Scientist: The target is the EIIA component of an ascorbate-specific PTS system from Psittacicella. The site spans helices and neighbouring loops, and the binder is a nanobody, numbered sequentially along its chain.

Target: MSVNLKDSLLQNNSIRLKQKVATWQEAVKLGTDILEANGTITPDYYQAILKCEAEHGPYFHLCPGLAMPHARPEDGVKVNSFALVTLEEPVALSDGSLVDVFITLAGADNNSHMNALMQIMSTIEDEESDDGVDLERLRSCSSVEDVIKVIDTYVVTTEE

Starting binder: QVQLVETGGGLVQTGGSLRLSCKASGRVISYKIMGWFRQAPGKERDFVAKIDWDDGSATYADSVKGRFTISRDNASNMVYLLMNNLKPEDTAVYYCAATYRALLDLDSPEYYLYWGQGTQVTVSS

Here is the predicted structure of the unmutated complex.
Amino acid sequence: MSVNLKDSLLQNNSIRLKQKVATWQEAVKLGTDILEANGTITPDYYQAILKCEAEHGPYFHLCPGLAMPHARPEDGVKVNSFALVTLEEPVALSDGSLVDVFITLAGADNNSHMNALMQIMSTIEDEESDDGVDLERLRSCSSVEDVIKVIDTYVVTTEE
Amino acid sequence: QVQLVETGGGLVQTGGSLRLSCKASGRVISYKIMGWFRQAPGKERDFVAKIDWDDGSATYADSVKGRFTISRDNASNMVYLLMNNLKPEDTAVYYCAATYRALLDLDSPEYYLYWGQGTQVTVSS
């Protein structure tokens, strides 16, 4: 069963914009705390993300400025869910890469994970941009309504 | 829209070589990871190799390590699989696939978002 990015963010009230944190771990925790409080993940999920990063490096760095923190379905996912956190100032990943947009993905199975990733990337894909993405679409949001407009504009209905 | 198209399959003798090509179109390179999988009749898709688009780092299945080489050409949006010293057990349909960088289960087909239609490789004795 696929998960809908917009519905999950609204149902879980899991959008936090222009936040201030000192570390990438704090940025990830802002998202996982919301999902944990809603019961869509257990506390094990945040710990699993930290463990995976320690073992593999910043595997969740998707593109300049964007991270998609995630672990495996068996690491404490109860319900497919997302959280969106944007930062006023970027934080550095362990390799020095700067990130100011974090989209936590909790996927209960492979199909949901794949669908969710496509939705996330659809929000920023831009064929006219030099690197094929336009992260400013999300970075510039100052309200939940701004985020919803971006999703409504670009996700699923922007193809063909 | 992202599309992956494989070419270069065919019939080859044991010990021979073959180079597969995968043309990526659309935004697949924004995902950063390209991979090759293969599927023999009646079997599941098995990981063959993957490459990071940005730094060119590659990982191989143990069964092909030392014989196969994955590479990419950023200018043409191409990924290649050079297969040397081919064996009958390499016979399969080979698929090009794409996903985002550093997924935990990148050796597993579940995490690959885009797939080509496949190209047949047959290794005769």
């Amino acid at each position: 069963m696929s998960v809908n990015l917009k519905d999950s963010l609204l149902q879980n009230n899991s959008i936090r914009l222009k936040q201030k944190v000192a570390t990438w771990q704090e940025a990830v925790k802002l998202g996982t705390d919301i999902l944990e409080a809603n019961g869509t993940i257990t506390p094990d999920y945040y710990q699993a993300i930290l463990k995976c990063e320690a073992e593999h490096g910043p595997y969740f760095h998707l593109c300049p400025g964007l991270a998609m923190p995630h672990a495996r379905p068996e690491d404490g996912v109860k319900v497919n869910s997302f959280a969106l956190v944007t930062l006023e100032e970027p934080v550095a990943l362990s390799d020095g890469s700067l990130v100011d947009v974090f989209i936590t993905l909790a996927g209960a199975d492979n199909n949901s994970h794949m669908n969710a990733l496509m939705q996330i990337m659809s929000t920023i894909e831009d064929e006219e941009s030099d690197d094929g993405v336009d992260l400013e679409r999300l970075r510039s949001c100052s309200s939940v309504e701004d985020v919803i407009k971006v999703i409504d504009t670009y996700v699923v209905t922007t193809e063909e | 829209q992202v599309q992956l198209v494989e070419t270069g399959g065919g019939l080859v003798q044991t010990g021979g070589s073959l180079r597969l090509s995968c043309k990526a179109s659309g935004r697949v390179i924004s995902y950063k990871i390209m991979g090759w999988f293969r599927q023999a009749p009646g079997k599941e898709r098995d990981f063959v190799a993957k490459i990071d688009w940005d730094d060119g780092s590659a990982t191989y299945a143990d069964s092909v390590k030392g014989r196969f080489t994955i590479s990419r050409d950023n200018a043409s949006n191409m990924v290649y699989l050079l297969m040397n010293n081919l064996k009958p057990e390499d016979t399969a349909v080979y698929y090009c696939a794409a996903t985002y960088r550093a997924l935990l289960d990148l050796d597993s087909p579940e995490y690959y978002l885009y797939w080509g239609q496949g190209t047949q490789v047959t290794v005769s004795s």

Colleague: The structures are computed, and every change in binding is a prediction rather than a measurement. Initially, the binder's CDR3 residues Y100, L103 and L113 rest on target L117, H70 and M118 respectively. In CDR1, R27 meets target E127 and G132, and Y31 hydrogen-bonds to target E125.

Scientist: What does E110->D do in CDR3?

Colleague: It is predicted to be harmless, with no gain, so the starting design remains the incumbent. Glutamate has no stable contact here, and the shorter aspartate only grazes target M114.

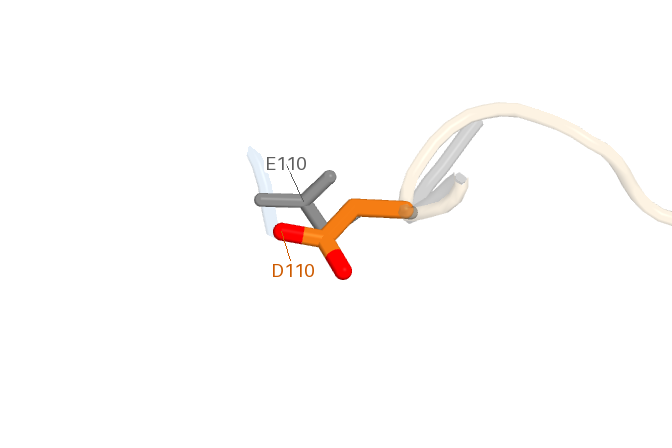
E110->D, with the old side chain gray and overlaid on the new pose, the new one orange, and no target residue (otherwise blue) near enough to draw. Each close-up shows one of several predicted models, with close polar atoms joined by dashes; a bond that most other predictions lack is treated as absent in the text.

Scientist: And A102->G, in the same loop?

Colleague: Predicted affinity rises sharply, and this mutant becomes the incumbent. Alanine has no lasting contact, while glycine lightly brushes target Y59, F60, L62, M68 and H70. The binder repositions: its R27 leaves target G132, but its L103 gains target M68, H113 and M114. Losing the methyl group probably gives the loop room or flexibility to settle.

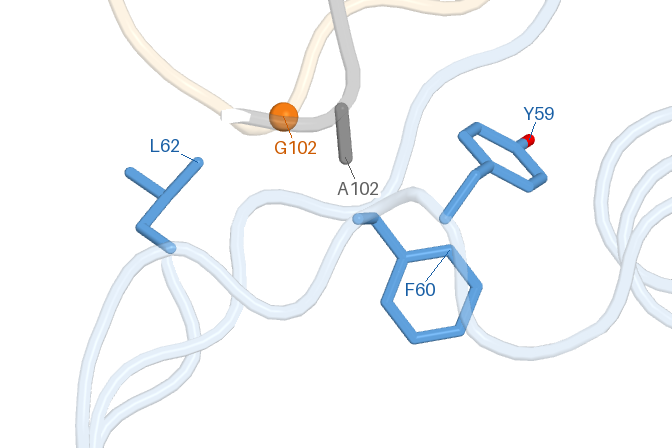
A102->G, overlaid on the new pose, with target Y59, F60 and L62.

Scientist: What about its neighbour, L103->M?

Colleague: That is expected to hurt. Leucine touches target M68, H70, H113, M114 and L117, whereas methionine misses M68 and M114. A branched side chain may fill this patch better than a flexible, linear one.

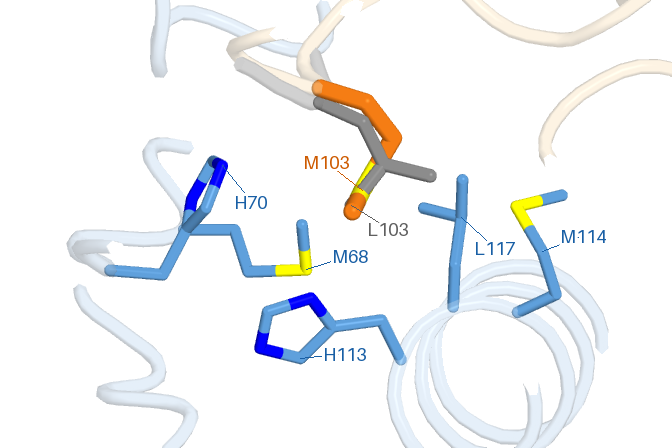
L103->M with target M68, H70, H113, M114 and L117.

Scientist: Further along CDR3, L104->M with D105->P?

Colleague: Predicted affinity falls steeply. L104 lies against target C52, H56, Y59 and R72, and its backbone hydrogen-bonds to H70. Methionine loses H56 and R72, while proline removes the salt bridge from binder D105 to R72. New backbone bonds from binder G102 do not compensate, and either substitution could be responsible.

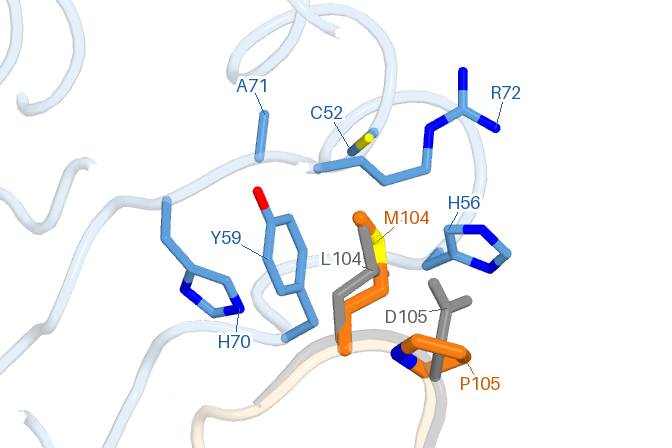
L104->M and D105->P with target C52, H56, Y59, H70 and R72.

Scientist: And D105->Q alone?

Colleague: It is inferior by the score. Neutral glutamine only skims target R72, and binder L103 loses target M68. This suggests that the negative charge matters, and polarity alone is insufficient.

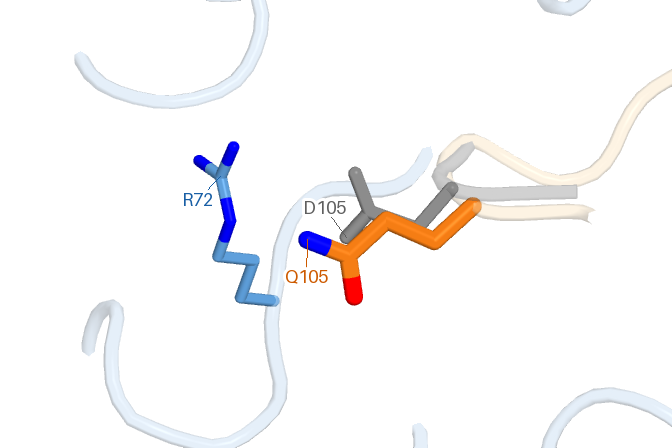
D105->Q with target R72.

Scientist: How does Y100->F fare, earlier in CDR3?

Colleague: It is predicted to be harmful. Tyrosine covers target L117, M118, M121 and E125 and hydrogen-bonds to E125. Phenylalanine retains only L117 and M121, so the hydroxyl seems to anchor the ring across this largely hydrophobic surface.

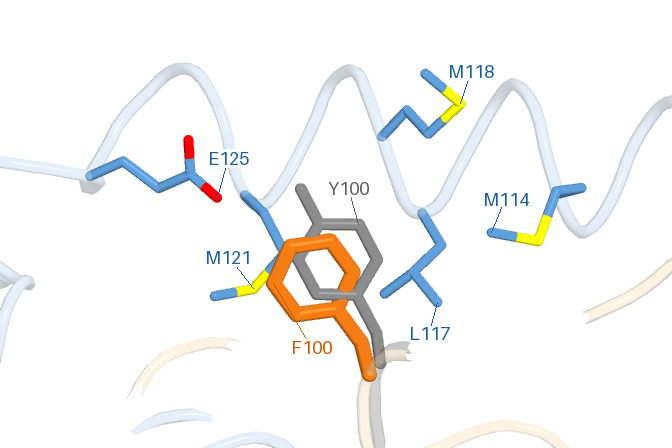
Y100->F with target L117, M118, M121 and E125.

Scientist: What happens with L103->E?

Colleague: Predicted affinity falls. Glutamate hydrogen-bonds to target H113 and keeps L117, but gives up M68, H70 and M114. Binder L104 also loses its backbone bond. Despite new CDR1 contacts, a charge appears poorly suited to these mostly nonpolar surroundings.

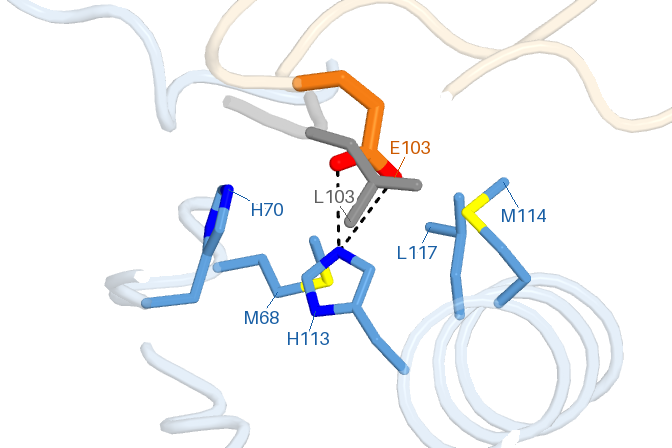
L103->E with target M68, H70, H113, M114 and L117.

Scientist: And L103->Y together with L104->T?

Colleague: The pair is expected to hurt badly. Tyrosine hydrogen-bonds to target H113 but loses L117, and the smaller, polar threonine retains only target H56 and Y59. The binder moves, and its D105 salt bridge breaks. The substitutions' effects cannot be separated.

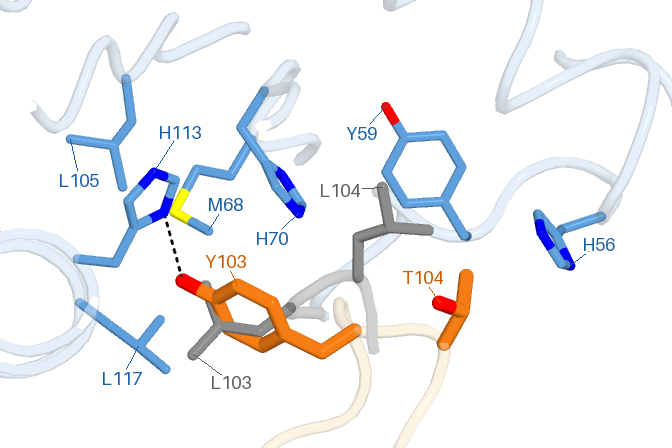
L103->Y and L104->T with target H56, Y59, M68, H70, H113 and L117.

Scientist: What about L103->F with L104->I?

Colleague: This mutant is inferior by the score. Phenylalanine preserves leucine's partners, but isoleucine loses target R72 and the backbone bond to H70, which now bonds to binder G102. Branching nearer the backbone may fit poorly at 104, though the larger ring could also contribute.

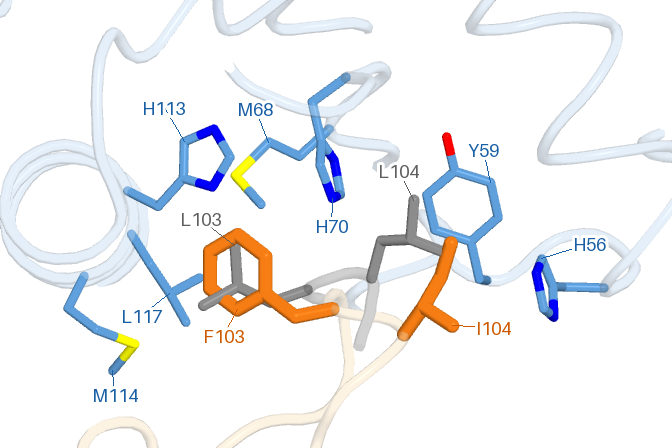
L103->F and L104->I with target H56, Y59, M68, H70, H113, M114 and L117.

Scientist: And Y100->P with L103->V?

Colleague: Together they are predicted to be very harmful. Proline keeps only target L117, valine only target M114, and binder L104 loses its backbone bond. Both replacements probably lack reach, and proline also constrains the loop.

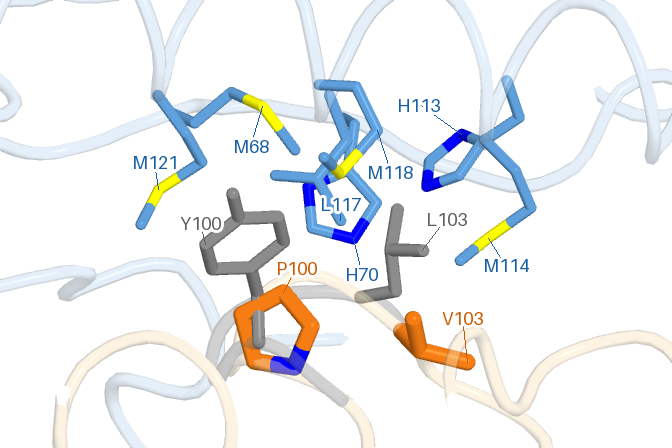
Y100->P and L103->V with target M68, H70, M114, L117, M118 and M121.

Scientist: What does G102->D do?

Colleague: Predicted affinity falls a long way. Where glycine sat lightly, aspartate hydrogen-bonds to target H70 and H113. However, the binder shifts, and its L103 leaves target M68 for C52 and H56. Accommodating a side chain here apparently costs more than the new bonds return.

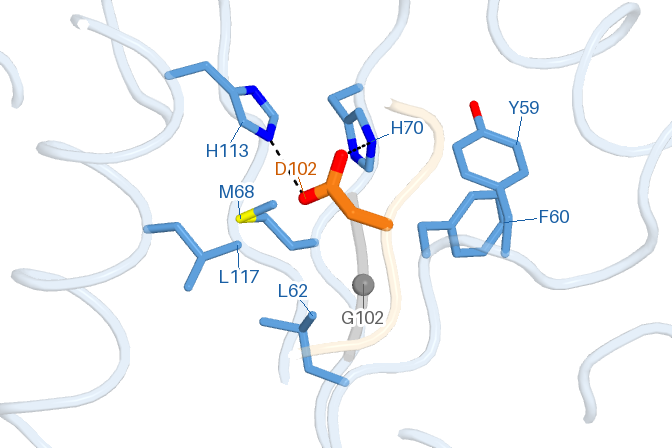
G102->D with target Y59, M68, H70 and H113.

Scientist: How about R27->T in CDR1, plus L104->P?

Colleague: That mutant is far inferior by the score. Threonine trades arginine's salt bridge with target E127 for contact with G132. Proline, which has no backbone amide hydrogen, keeps only target R72 and loses the bond to H70. Binder L103 also loses target M68 and H70. Neither substitution can be blamed alone.

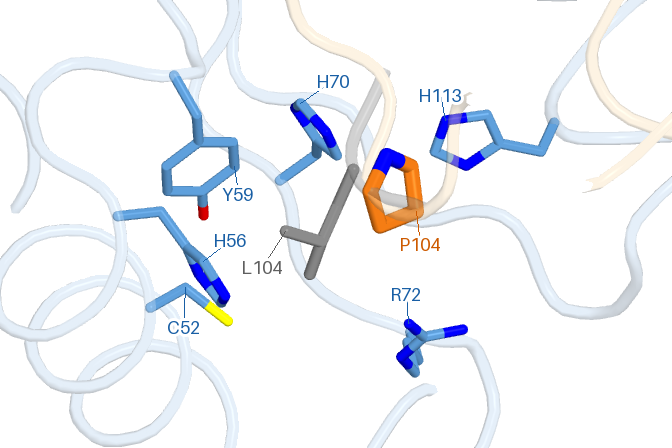
L104->P with target C52, H56, Y59, H70 and R72.

Scientist: And L104->F by itself?

Colleague: It is expected to hurt. The ring abandons leucine's partners for target H113 and M114, the pose changes, and binder Y100 loses its bond to target E125. Phenylalanine may be too bulky for leucine's place.

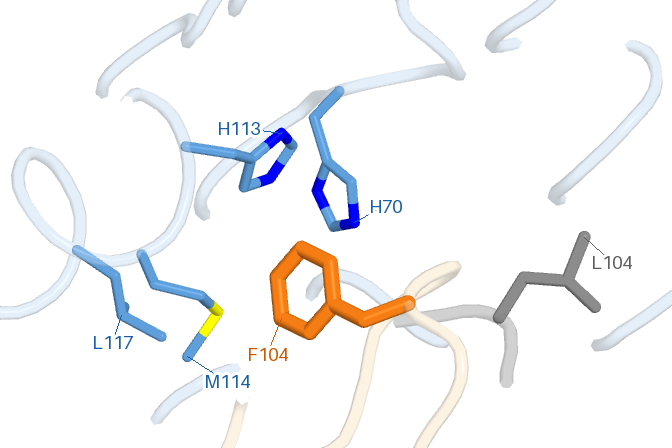
L104->F, overlaid on the new pose, with target H70, H113, M114 and L117.

Scientist: What of Y100->N with R101->K?

Colleague: Predicted affinity falls. Asparagine scarcely reaches target L117 and M121 and lacks tyrosine's bond to E125. Lysine touches target L62 but loses arginine's hydrogen bond to that residue's backbone. Either loss could matter.

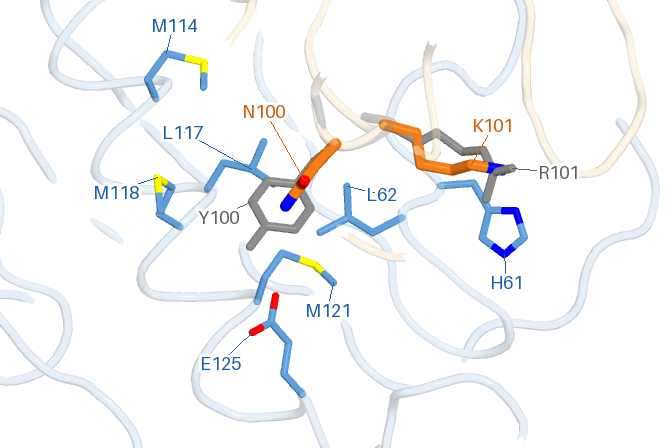
Y100->N and R101->K with target L62, L117, M121 and E125.

Scientist: And L113->F, late in CDR3?

Colleague: It is predicted to be harmful. Both side chains rest on target M114 and M118, so their own contacts do not explain it. Binder L103 loses target M68 and M114, suggesting an indirect cost of the extra bulk.

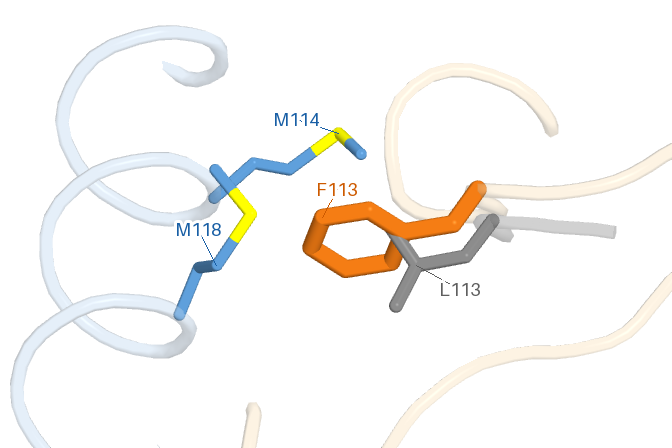
L113->F with target M114 and M118.

Scientist: What about G102->Y with L103->Y?

Colleague: They are expected to hurt greatly. The mutant cannot be placed reliably, so its contacts are unknown. Crowding is plausible when two rings replace glycine and leucine beside target M68 and H70, but that is conjecture.

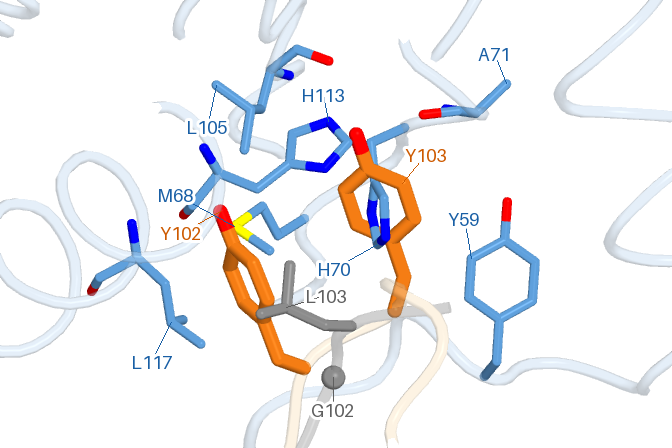
G102->Y and L103->Y, laid onto the earlier pose, with target Y59, M68, H70 and H113.

Scientist: And S30->L in CDR1, with Y111->F in CDR3?

Colleague: The pair is predicted to be helpful and joins the incumbent. Leucine exchanges serine's hydrogen bond to target E125 for packing against E125 and G132. Phenylalanine drops tyrosine's bond to target N110 but still lies against N110 and M114. Binder Y100 loses its packing against target E125 while keeping the hydrogen bond. Nonpolar contact may outweigh the lost bonds, though neither substitution can take sole credit.

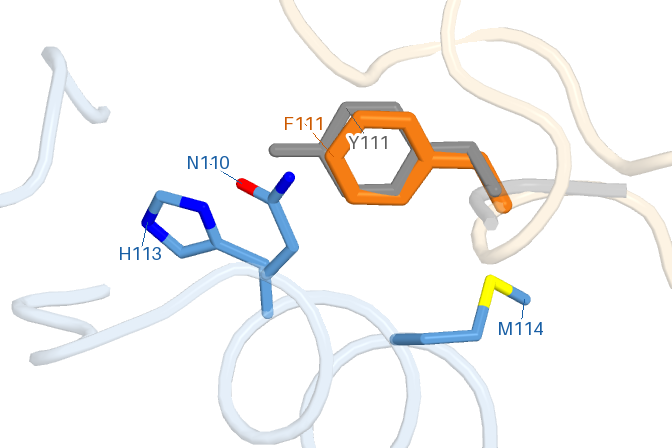
Y111->F with target N110, H113 and M114.

Scientist: What does W53->R do in CDR2?

Colleague: Predicted affinity is about unchanged, and the incumbent stays. Neither side chain holds a stable contact with the target, which probably explains the indifference.

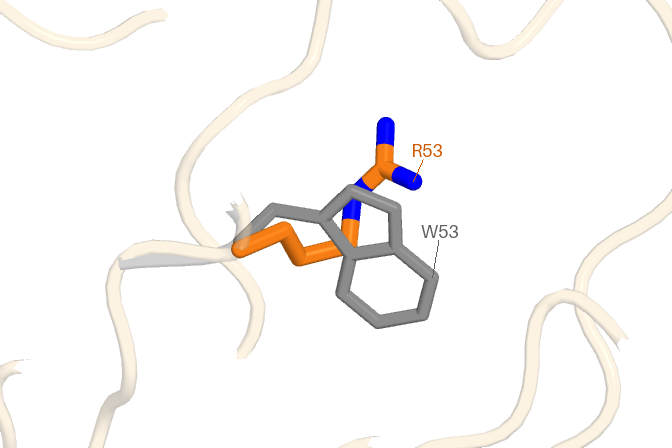
W53->R, with no target residue near enough to draw.

Scientist: Which design is best overall?

Colleague: The one carrying A102->G, S30->L and Y111->F. It is far superior to the start by the score, and its interface is confidently predicted.

Final binder: QVQLVETGGGLVQTGGSLRLSCKASGRVILYKIMGWFRQAPGKERDFVAKIDWDDGSATYADSVKGRFTISRDNASNMVYLLMNNLKPEDTAVYYCAATYRGLLDLDSPEFYLYWGQGTQVTVSS

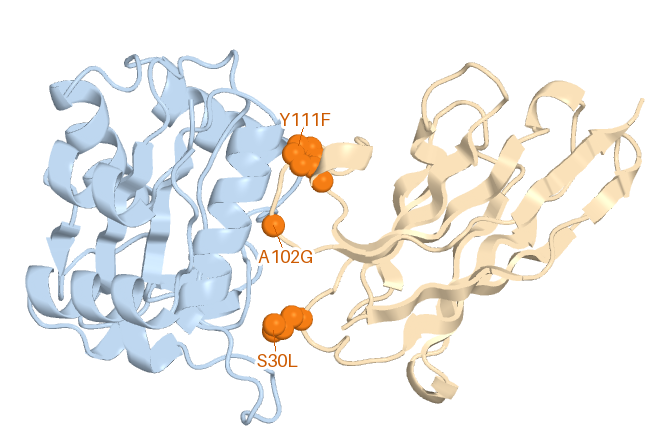
The final complex, with the target pale blue, the binder pale orange and the side chains changed from the start as orange spheres.

Scientist: So what does this target want from a binder?

Colleague: The predictions favor a closely fitted CDR3 with glycine at 102. They prefer leucine at 103, against target M68, H70, H113, M114 and L117, and at 104, against target C52, H56, Y59 and R72 with a backbone bond to H70. Binder position 100 suits tyrosine, whose hydroxyl reaches target E125, and 105 suits aspartate, opposite target R72. Leucine is preferred to phenylalanine at binder 113, and binder L30 and F111 are favored as a pair.

They disfavor a side chain at 102, a negative charge or linear methionine at 103, rings at 104 or 113, and removal of the hydroxyl at 100 or the charge at 105. A new hydrogen bond is not expected to help here if it displaces the loop's hydrophobic packing.